# Substitutions in a nanobody against a bacterial carbonic anhydrase

Target, a carbonic anhydrase from Pseudomonadota: MKFTRYLALAGSLCAALAYAAPPSDAPHWSYHGDSGPAHWGELSSTNAACRDGKAQSPIDLHPASAMHKHGREFTIHYRPASFTAVNNGHTIQASAIDTSNVLDLRSNTYTLKQFHFHTPSEHEINGAHYPMELHLVHQDSHGSLTVLGVFIKEGKANAALARLFDHLPVEGASMPPVTIDPDALLPRERRALIYSGSLTTPPCTEQVNWIMLEQPIELSKAQIDVFRRLFPDDHRDVNPLNNREVDEE

Starting nanobody (VHH): QVQLQESGGGLVQAGGSLRLSCTTSGFTSGLFQVSWFRQAPGEEREFVGAISAVNGYTYYADSVKGRFTISRDNAKNTFYLQMNSLKTEDTAVYYCAALALSSGLALAGFADWYWGQGTQVTVSS

Computed backbone of the complex, before any changes:
Amino acid sequence: MKFTRYLALAGSLCAALAYAAPPSDAPHWSYHGDSGPAHWGELSSTNAACRDGKAQSPIDLHPASAMHKHGREFTIHYRPASFTAVNNGHTIQASAIDTSNVLDLRSNTYTLKQFHFHTPSEHEINGAHYPMELHLVHQDSHGSLTVLGVFIKEGKANAALARLFDHLPVEGASMPPVTIDPDALLPRERRALIYSGSLTTPPCTEQVNWIMLEQPIELSKAQIDVFRRLFPDDHRDVNPLNNREVDEE
Amino acid sequence: QVQLQESGGGLVQAGGSLRLSCTTSGFTSGLFQVSWFRQAPGEEREFVGAISAVNGYTYYADSVKGRFTISRDNAKNTFYLQMNSLKTEDTAVYYCAALALSSGLALAGFADWYWGQGTQVTVSS
């Protein structure tokens, strides 16, 4: 049942489970209704940035209006590695077991922590959505975040995701590790739009480096549909750009 | 902070048994899974098995299926790895690891891995 995901994870401990859980402390958030994106900032004081932040993500990207930059400030160093998938009630998240995959941005090195998906895409291009968006979340030694975003369109099956998408975990569950080459999740072309934004989920923490690759990758209709059946809509609507610069590299 | 403490390692004869314990503490958010990994000298870390914290399902690597069993003490935050019919190739440092929602503000809402310090298991012939 497609909508049970957003209730069960938020309450993952749903108090109804047969074991003595820690006291429920986190307000449940979702993508719909009274706990949906318009209300995230009201659910907890820790989510204040969701309502009050001036540098929120996602945004509507306009490549023709971006500031063209000479040279590329980021480099991706990916290789096959083991990931454990979890259904956290809001998405499927593949969490890296080791620290072998890194992204360099300017003078800092960011270690790939996890990747996850949204349906439809969270970022827009000229006001339009792609069918899905992939986020590869990286963190440096100081806790700063860089998220590499990849748009997904319908096309050929993605072989690197086949084992994960053939057996997506049920809500609250995780799967044995699978080997995935995260480089196979990226388009060959690395042209990107770069801006300063936020997490797209509570607590909507700002000062996140966003690198949105302009070229989509392809997933098959079957792969997209498998995810969409679990999460028919797990995206946040776009936020104002305000005074932020978007650089194209 | 989330902490994991392994115990129960030691020296055991081939064919023998040993039970490892993993005590978990400091969770401020949901726990999805507790896993056991092992690492022999000069080798990469190897998955051994896992138990879902939500529904209790267990998973095992092929090399240990039928010999190792993971369980949880319902009265405590303790997970066990029962190792039976031990072989010399089971010699390794054994780690427990938890996949849980991050407690850090920057990663709140994401699951992350938390690791114990490891415990040595040596199987002699």
């Amino acid at each position: 049942m497609k909508f049970t995901r957003y209730l069960a994870l938020a309450g993952s401990l749903c108090a109804a489970l047969a074991y003595a859980a820690p006291p429920s402390d986190a307000p449940h958030w979702s993508y719909h209704g009274d706990s949906g994106p318009a209300h995230w900032g009201e659910l907890s004081s820790t989510n204040a940035a969701c309502r009050d932040g001036k540098a929120q993500s996602p945004i509507d990207l306009h490549p023709a209006s971006a500031m063209h930059k000479h040279g590329r400030e980021f480099t991706i160093h990916y290789r096959p590695a083991s990931f454990t998938a979890v259904n956290n009630g809001h998405t499927i998240q593949a969490s890296a077991i080791d620290t072998s995959n890194v992204l360099d941005l300017r003078s800092n090195t960011y270690t790939l922590k996890q990747f996850h998906f949204h349906t439809p895409s969270e970022h827009e291009i000229n006001g339009a959505h792609y069918p899905m968006e992939l986020h590869l979340v990286h963190q440096d030694s100081h806790g700063s975040l860089t998220v590499l975003g990849v748009f997904i369109k319908e096309g050929k099956a993605n072989a690197a995701l086949a084992r994960l998408f053939d057996h997506l975990p049920v809500e609250g569950a995780s799967m044995p590790p699978v080997t995935i080459d995260p480089d196979a999740l990226l388009p060959r072309e690395r042209r990107a739009l770069i801006y300063s934004g936020s997490l797209t989920t509570p607590p909507c923490t700002e000062q996140v480096n966003w690198i949105m690759l302009e070229q989509p990758i392809e997933l098959s209709k079957a792969q997209i549909d498998v995810f969409r059946r679990l999460f028919p809509d797990d995206h946040r609507d776009v936020n104002p750009l305000n005074n932020r610069e978007v650089d194209e590299e | 902070q989330v902490q994991l403490q392994e115990s129960g390692g030691g020296l055991v004869q081939a064919g023998g048994s040993l039970r490892l314990s993993c005590t978990t503490s400091g969770f401020t958010s949901g726990l999805f899974q507790v896993s056991w990994f092992r690492q022999a000298p000069g080798e990469e870390r190897e998955f051994v098995g896992a138990i879902s914290a939500v529904n209790g399902y267990t998973y095992y690597a092929d090399s240990v299926k039928g010999r190792f069993t993971i369980s949880r003490d319902n009265a405590k935050n303790t997970f066990y790895l029962q190792m039976n019919s031990l072989k010399t190739e089971d010699t390794a440092v054994y780690y427990c690891a938890a996949l849980a929602l991050s407690s850090g503000l920057a990663l709140a809402g994401f699951a992350d891995w938390y690791w114990g310090q490891g415990t040595q298991v040596t199987v002699s012939s």

The site spans several target strands and their neighboring loops. The binder's CDR3 lies across target T84, V86, Q93, K113, Q114 and H116 and reaches the loop bearing P203 and T205. CDR1 and CDR2 meet the target segment from G172 to P176, while framework side chains cover target I97 and P177.

All structures and outcomes here are computed predictions, not laboratory measurements. Numbering is sequential along each chain and follows no antibody scheme. Each mutant is compared with the template, the best design up to that point.

## Y59R + G109S + F110W

The mutant Y59R + G109S + F110W ranks far worse than the starting template. In the template, CDR2 Y59 rests on target P176, CDR3 G109 grazes target N88, and F110 lies against target Q114 and H116. The mutant cannot be placed reliably on the target. Crowding in CDR3 or loss of the ring against proline could be responsible, but the substitutions cannot be separated.

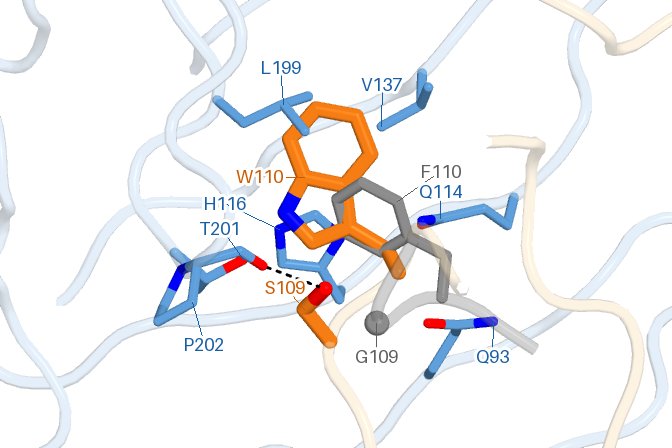
F110W and G109S near target Q93, Q114, H116 and L199, with old side chains gray, new ones orange and target residues blue. In every panel, a dashed line is a polar contact in that particular model; the discussion ignores those that don't recur across predictions.

## L105A

L105A leaves predicted affinity about the same, and the template is retained. In CDR3, L105 hydrogen-bonds to target T205 through its backbone, whereas A105 only brushes target P203 and T205 in a shifted pose. This suggests that neither the leucine side chain nor that bond contributes much.

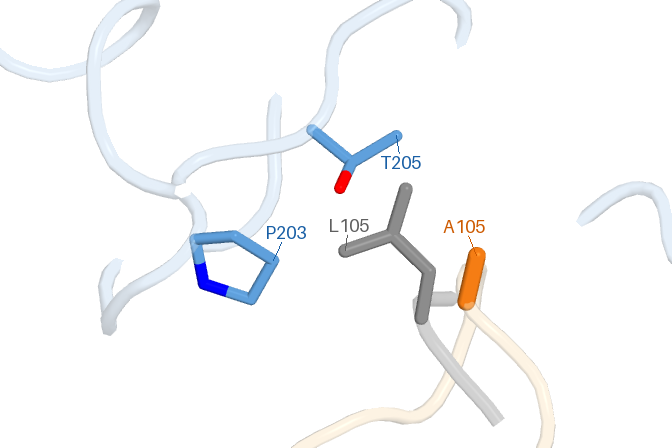
L105A beside target P203 and T205.

## F32A + G109Q + F110L

F32A + G109Q + F110L is predicted to weaken binding greatly. In the template, CDR1 F32 sits against target V86, N88 and G172. The mutant loses this ring and that of F110, adds a side chain at G109, and has no dependable binding geometry. Lost aromatic packing is a plausible cause, although no substitution is isolated.

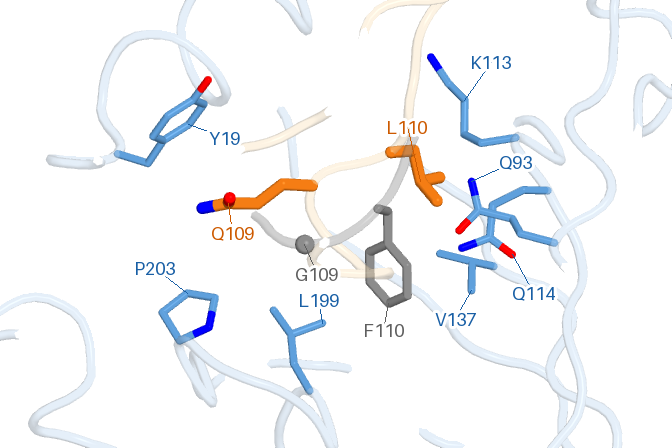
F110L and G109Q among target Q93, K113, Q114, V137 and L199.

## V54K

With V54K, predicted affinity rises sharply, and this mutant becomes the template. V54 in CDR2 contacts target G172. Lysine keeps that contact and adds a hydrogen bond to the backbone of target E171, probably because its long chain can both pack and carry an amine to the loop. Hydrogen bonds also appear from binder T28 to target S24, from the F32 backbone to target S174, and from Q33 to the backbone of target M175, so the benefit may extend to CDR1.

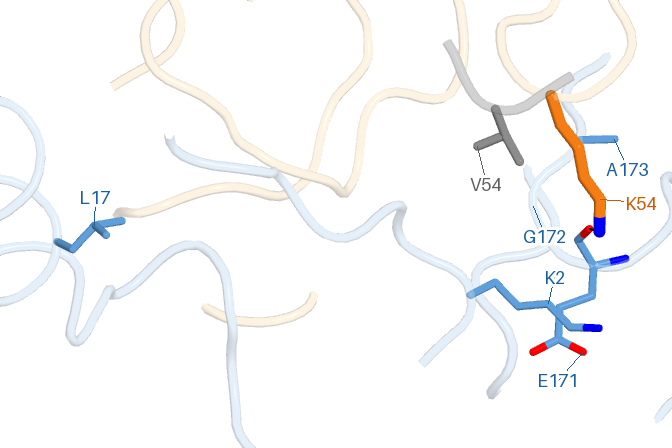
V54K beside target E171, G172 and A173.

## G30L + N55L + A108I

The predicted effect of G30L + N55L + A108I is strongly negative. CDR1 position 30 still lacks a stable contact, CDR2 position 55 still skims target A173, and CDR3 I108 lies on target P203 as alanine does. The pose shifts, and binder T28 loses its bond to target S24. The added hydrophobic bulk may distort the binder's loops, but the contacts do not explain so large a drop.

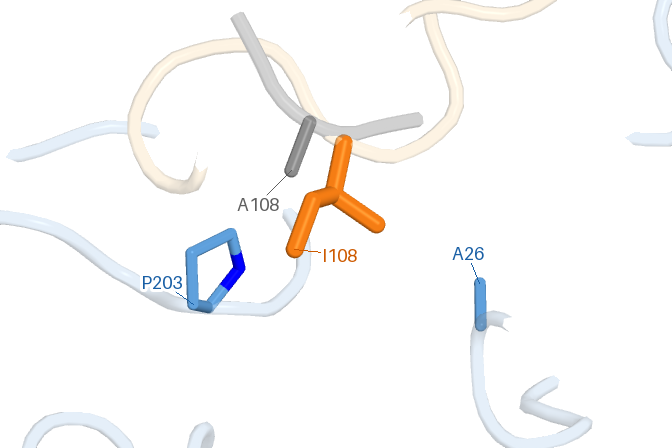
A108I with target A26 and P203.

## Q33N

Q33N ranks better and is carried forward with V54K. The shorter CDR1 amide still packs against and hydrogen-bonds to target S174 but no longer bonds to the backbone of target M175. Binder L107 gains contact with target L145, while the hydrogen bonds from T28 and the F32 backbone disappear. Asparagine may let the binder settle more favorably, even at the cost of some polar contacts.

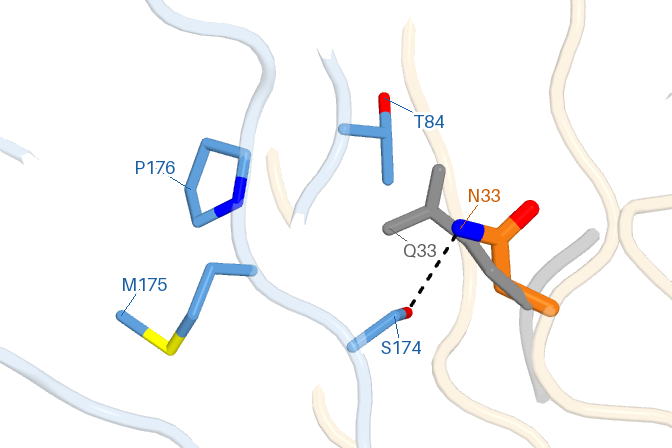
Q33N near target T84, S174, M175 and P176.

## G104D

G104D is computed to be roughly neutral and is not adopted. G104 in CDR3 has no persistent target contact, and aspartate only just reaches target Q139. So marginal a contact seems to accommodate the charge without benefiting from it.

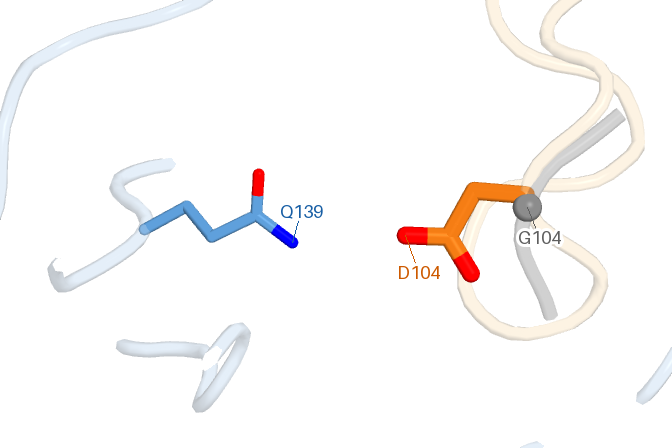
G104D beside target Q139.

## F32S + S52H + F110N

Predicted affinity falls steeply with F32S + S52H + F110N. In the template, F32 covers target V86, N88 and G172, F110 meets target H116 and L199, and CDR2 S52 lightly touches target A173 and S174. No reliable pose emerges for the mutant. Small polar residues probably replace the rings poorly, and histidine may crowd the target strand, but their shares of the loss are unknown.

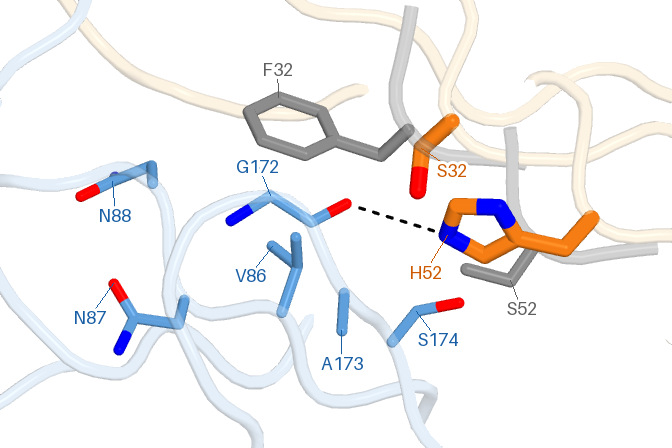
F32S and S52H with target V86, N88, G172, A173 and S174.

## F32I

F32I is computed to be unfavorable. Phenylalanine bridges target V86, N88 and G172, whereas isoleucine contacts only target A173. Packing is also lost between binder N33 and target S174 and between binder L99 and target S95, although A111 gains contact with target V86. Hydrophobicity alone appears insufficient here, as the branched side chain lacks the ring's reach and flat face.

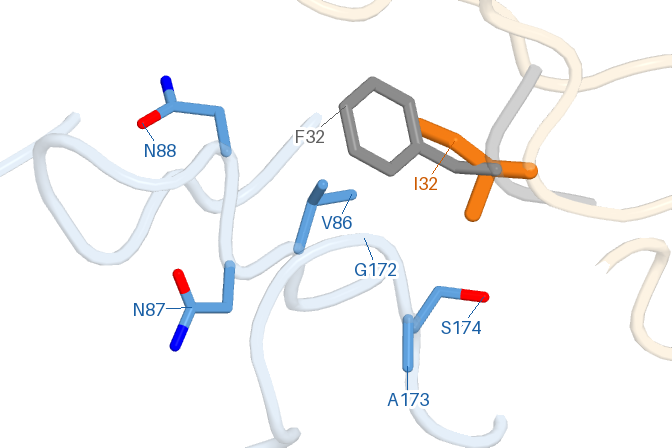
F32I among target V86, N88, G172 and A173.

## K54I

K54I is predicted to weaken binding. Isoleucine lies against target Y19, G172 and A173, but its side chain cannot hydrogen-bond to the backbone of target E171. The pose shifts, and binder N33 and L99 lose their packing against target S174 and S95, respectively. Both valine and isoleucine rank below lysine, suggesting that a long chain with a polar tip suits this position better than a branched hydrocarbon.

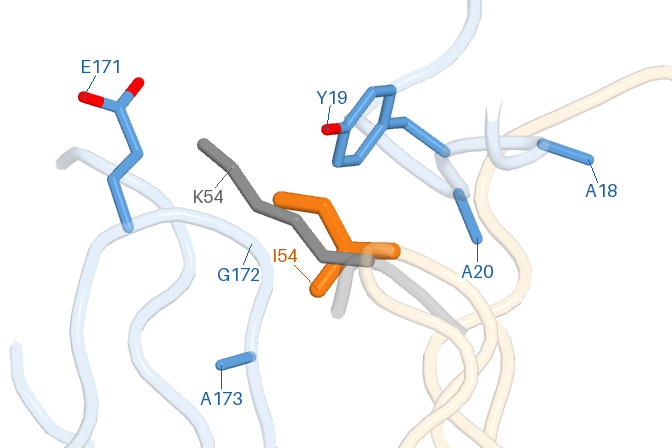
K54I near target Y19, E171, G172 and A173.

## N33Y + S52R + A111F

The mutant N33Y + S52R + A111F ranks far worse. In the template, N33 and S52 both face target S174, and the backbone of CDR3 A111 hydrogen-bonds to target Q93. All three side chains grow considerably, and the mutant's placement is uncertain. Steric crowding is a reasonable inference, though it cannot be assigned to one position.

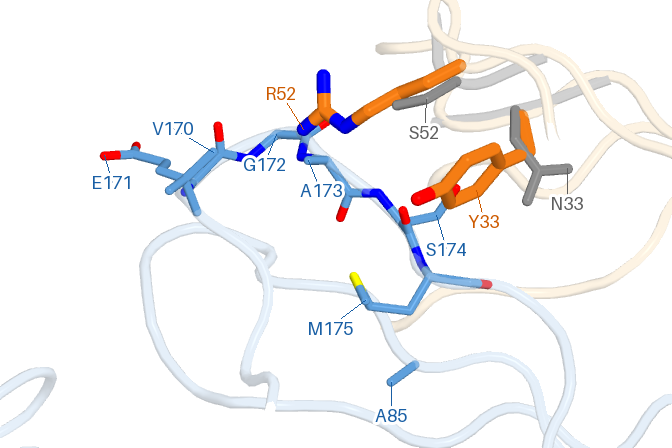
N33Y and S52R, laid onto the template's pose, near target G172, A173, S174 and M175.

## D112E

D112E ranks about level with the template, which keeps aspartate. Either acid at this CDR3 position forms a salt bridge with target K113. The flexible lysine presumably accommodates the extra methylene.

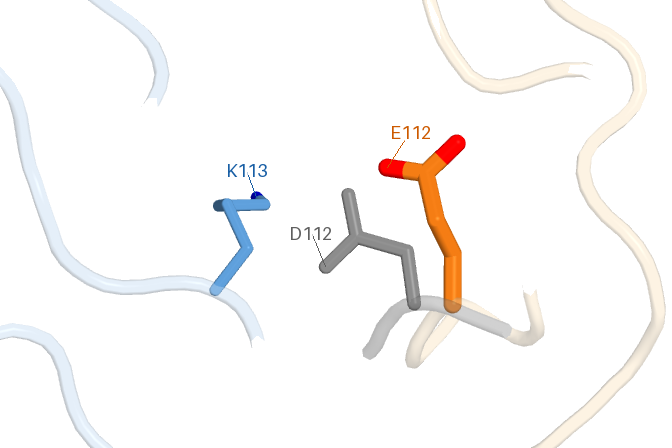
D112E beside target K113.

## L107I

For L107I, the predicted effect is negative. Leucine in CDR3 contacts target Q139 and L145, while isoleucine retains only L145. Since the two are isomers, shape is the likely cause: branching nearer the backbone seems to cover these target strands less well.

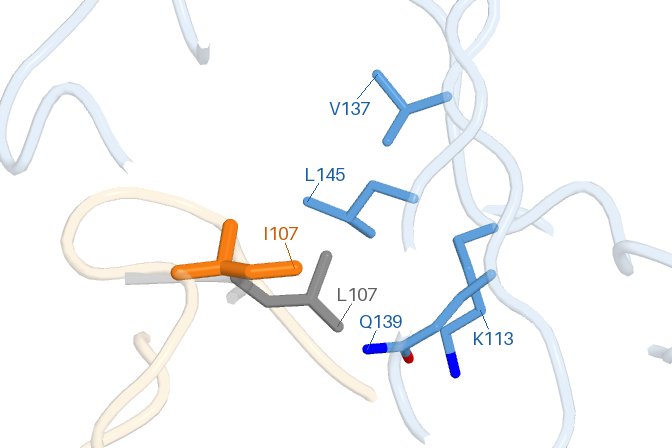
L107I with target K113, V137, Q139 and L145.

## L31I + G104D + L105P

L31I + G104D + L105P is predicted to strengthen binding, and all three substitutions enter the template. CDR1 position 31 has no lasting target contact before or after. D104 now hydrogen-bonds to target Q139, and P105 grazes target T205, where leucine grazes both P203 and T205. Because G104D alone is neutral, proline may be restraining CDR3 so that the aspartate meets its partner. Neither L105P nor L31I is tested alone, so the gain belongs to the combination.

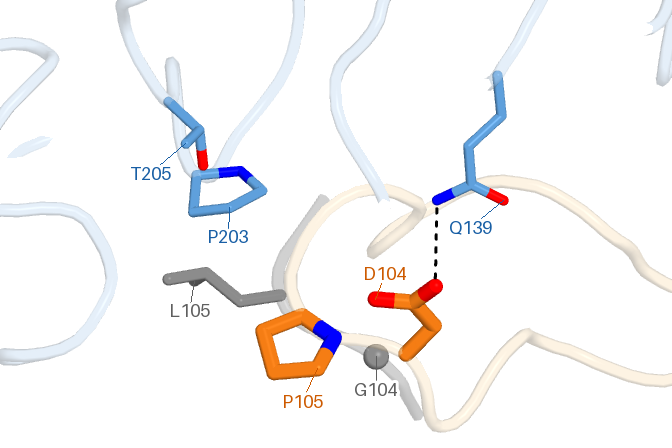
L105P and G104D near target Q139, P203 and T205.

## Y59Q + F110N + D112Q

Y59Q + F110N + D112Q is computed to be highly unfavorable. Q59 stays on target P176 but lacks tyrosine's hydrogen bond to the backbone of target S174. N110 hydrogen-bonds to target Q114, replacing a ring that spans target Q114, H116, V137 and L199, and neutral Q112 gives up the salt bridge to target K113.

In the shifted pose, binder S52 loses its bond to the target S174 backbone. K54 gains packing and a hydrogen bond at target E171, and the A111 backbone bonds to target S95. These gains apparently cannot offset the combined losses.

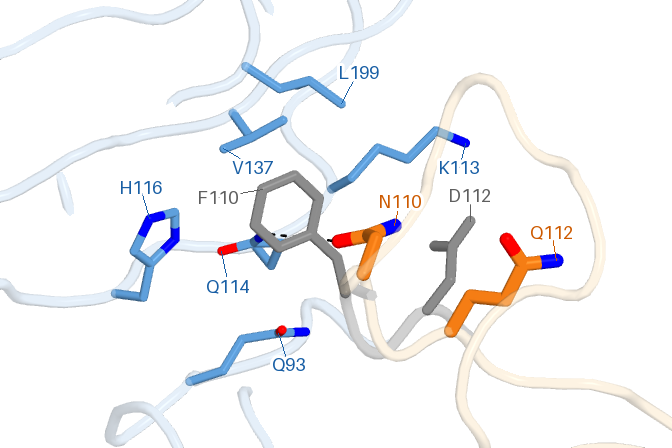
F110N and D112Q among target K113, Q114, H116, V137 and L199.

## V54K + Q33N + L31I + G104D + L105P

The best design carries these five substitutions, ranks far better than the start and has a confidently predicted interface.

Final nanobody: QVQLQESGGGLVQAGGSLRLSCTTSGFTSGIFNVSWFRQAPGEEREFVGAISAKNGYTYYADSVKGRFTISRDNAKNTFYLQMNSLKTEDTAVYYCAALALSSDPALAGFADWYWGQGTQVTVSS

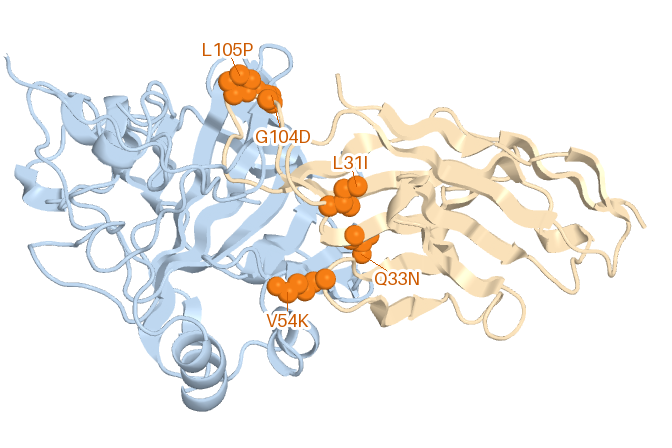
The whole final complex, with the target pale blue, the binder pale orange and side chains that differ from the start as orange spheres.

## What the target wants from a binder

The predictions favor phenylalanine at binder position 32, across target V86, N88 and G172, and leucine at 107, on target Q139 and L145. They also favor keeping F110 against target Q114, H116, V137 and L199, although it is only ever replaced alongside other residues. Either acid serves at 112 opposite target K113.

Along target E171 to P176, the preferred binder residues are lysine at 54 and asparagine at 33, with S52 and Y59 bonding to the target backbone. The bond from K54 to target E171 is absent from the final design, so it may not fully explain the preference for lysine. D104 is favored in the company of I31 and P105. Binder F37, W113 and W115 on target I97, F47 on target P177, and L99 on target T84, V86 and S95 supply further packing but are not varied.

The predictions disfavor isoleucine at binder positions 32, 54 and 107. They also disfavor combinations that remove the phenylalanine rings or that enlarge closely placed small residues such as N33, S52, A108 and A111.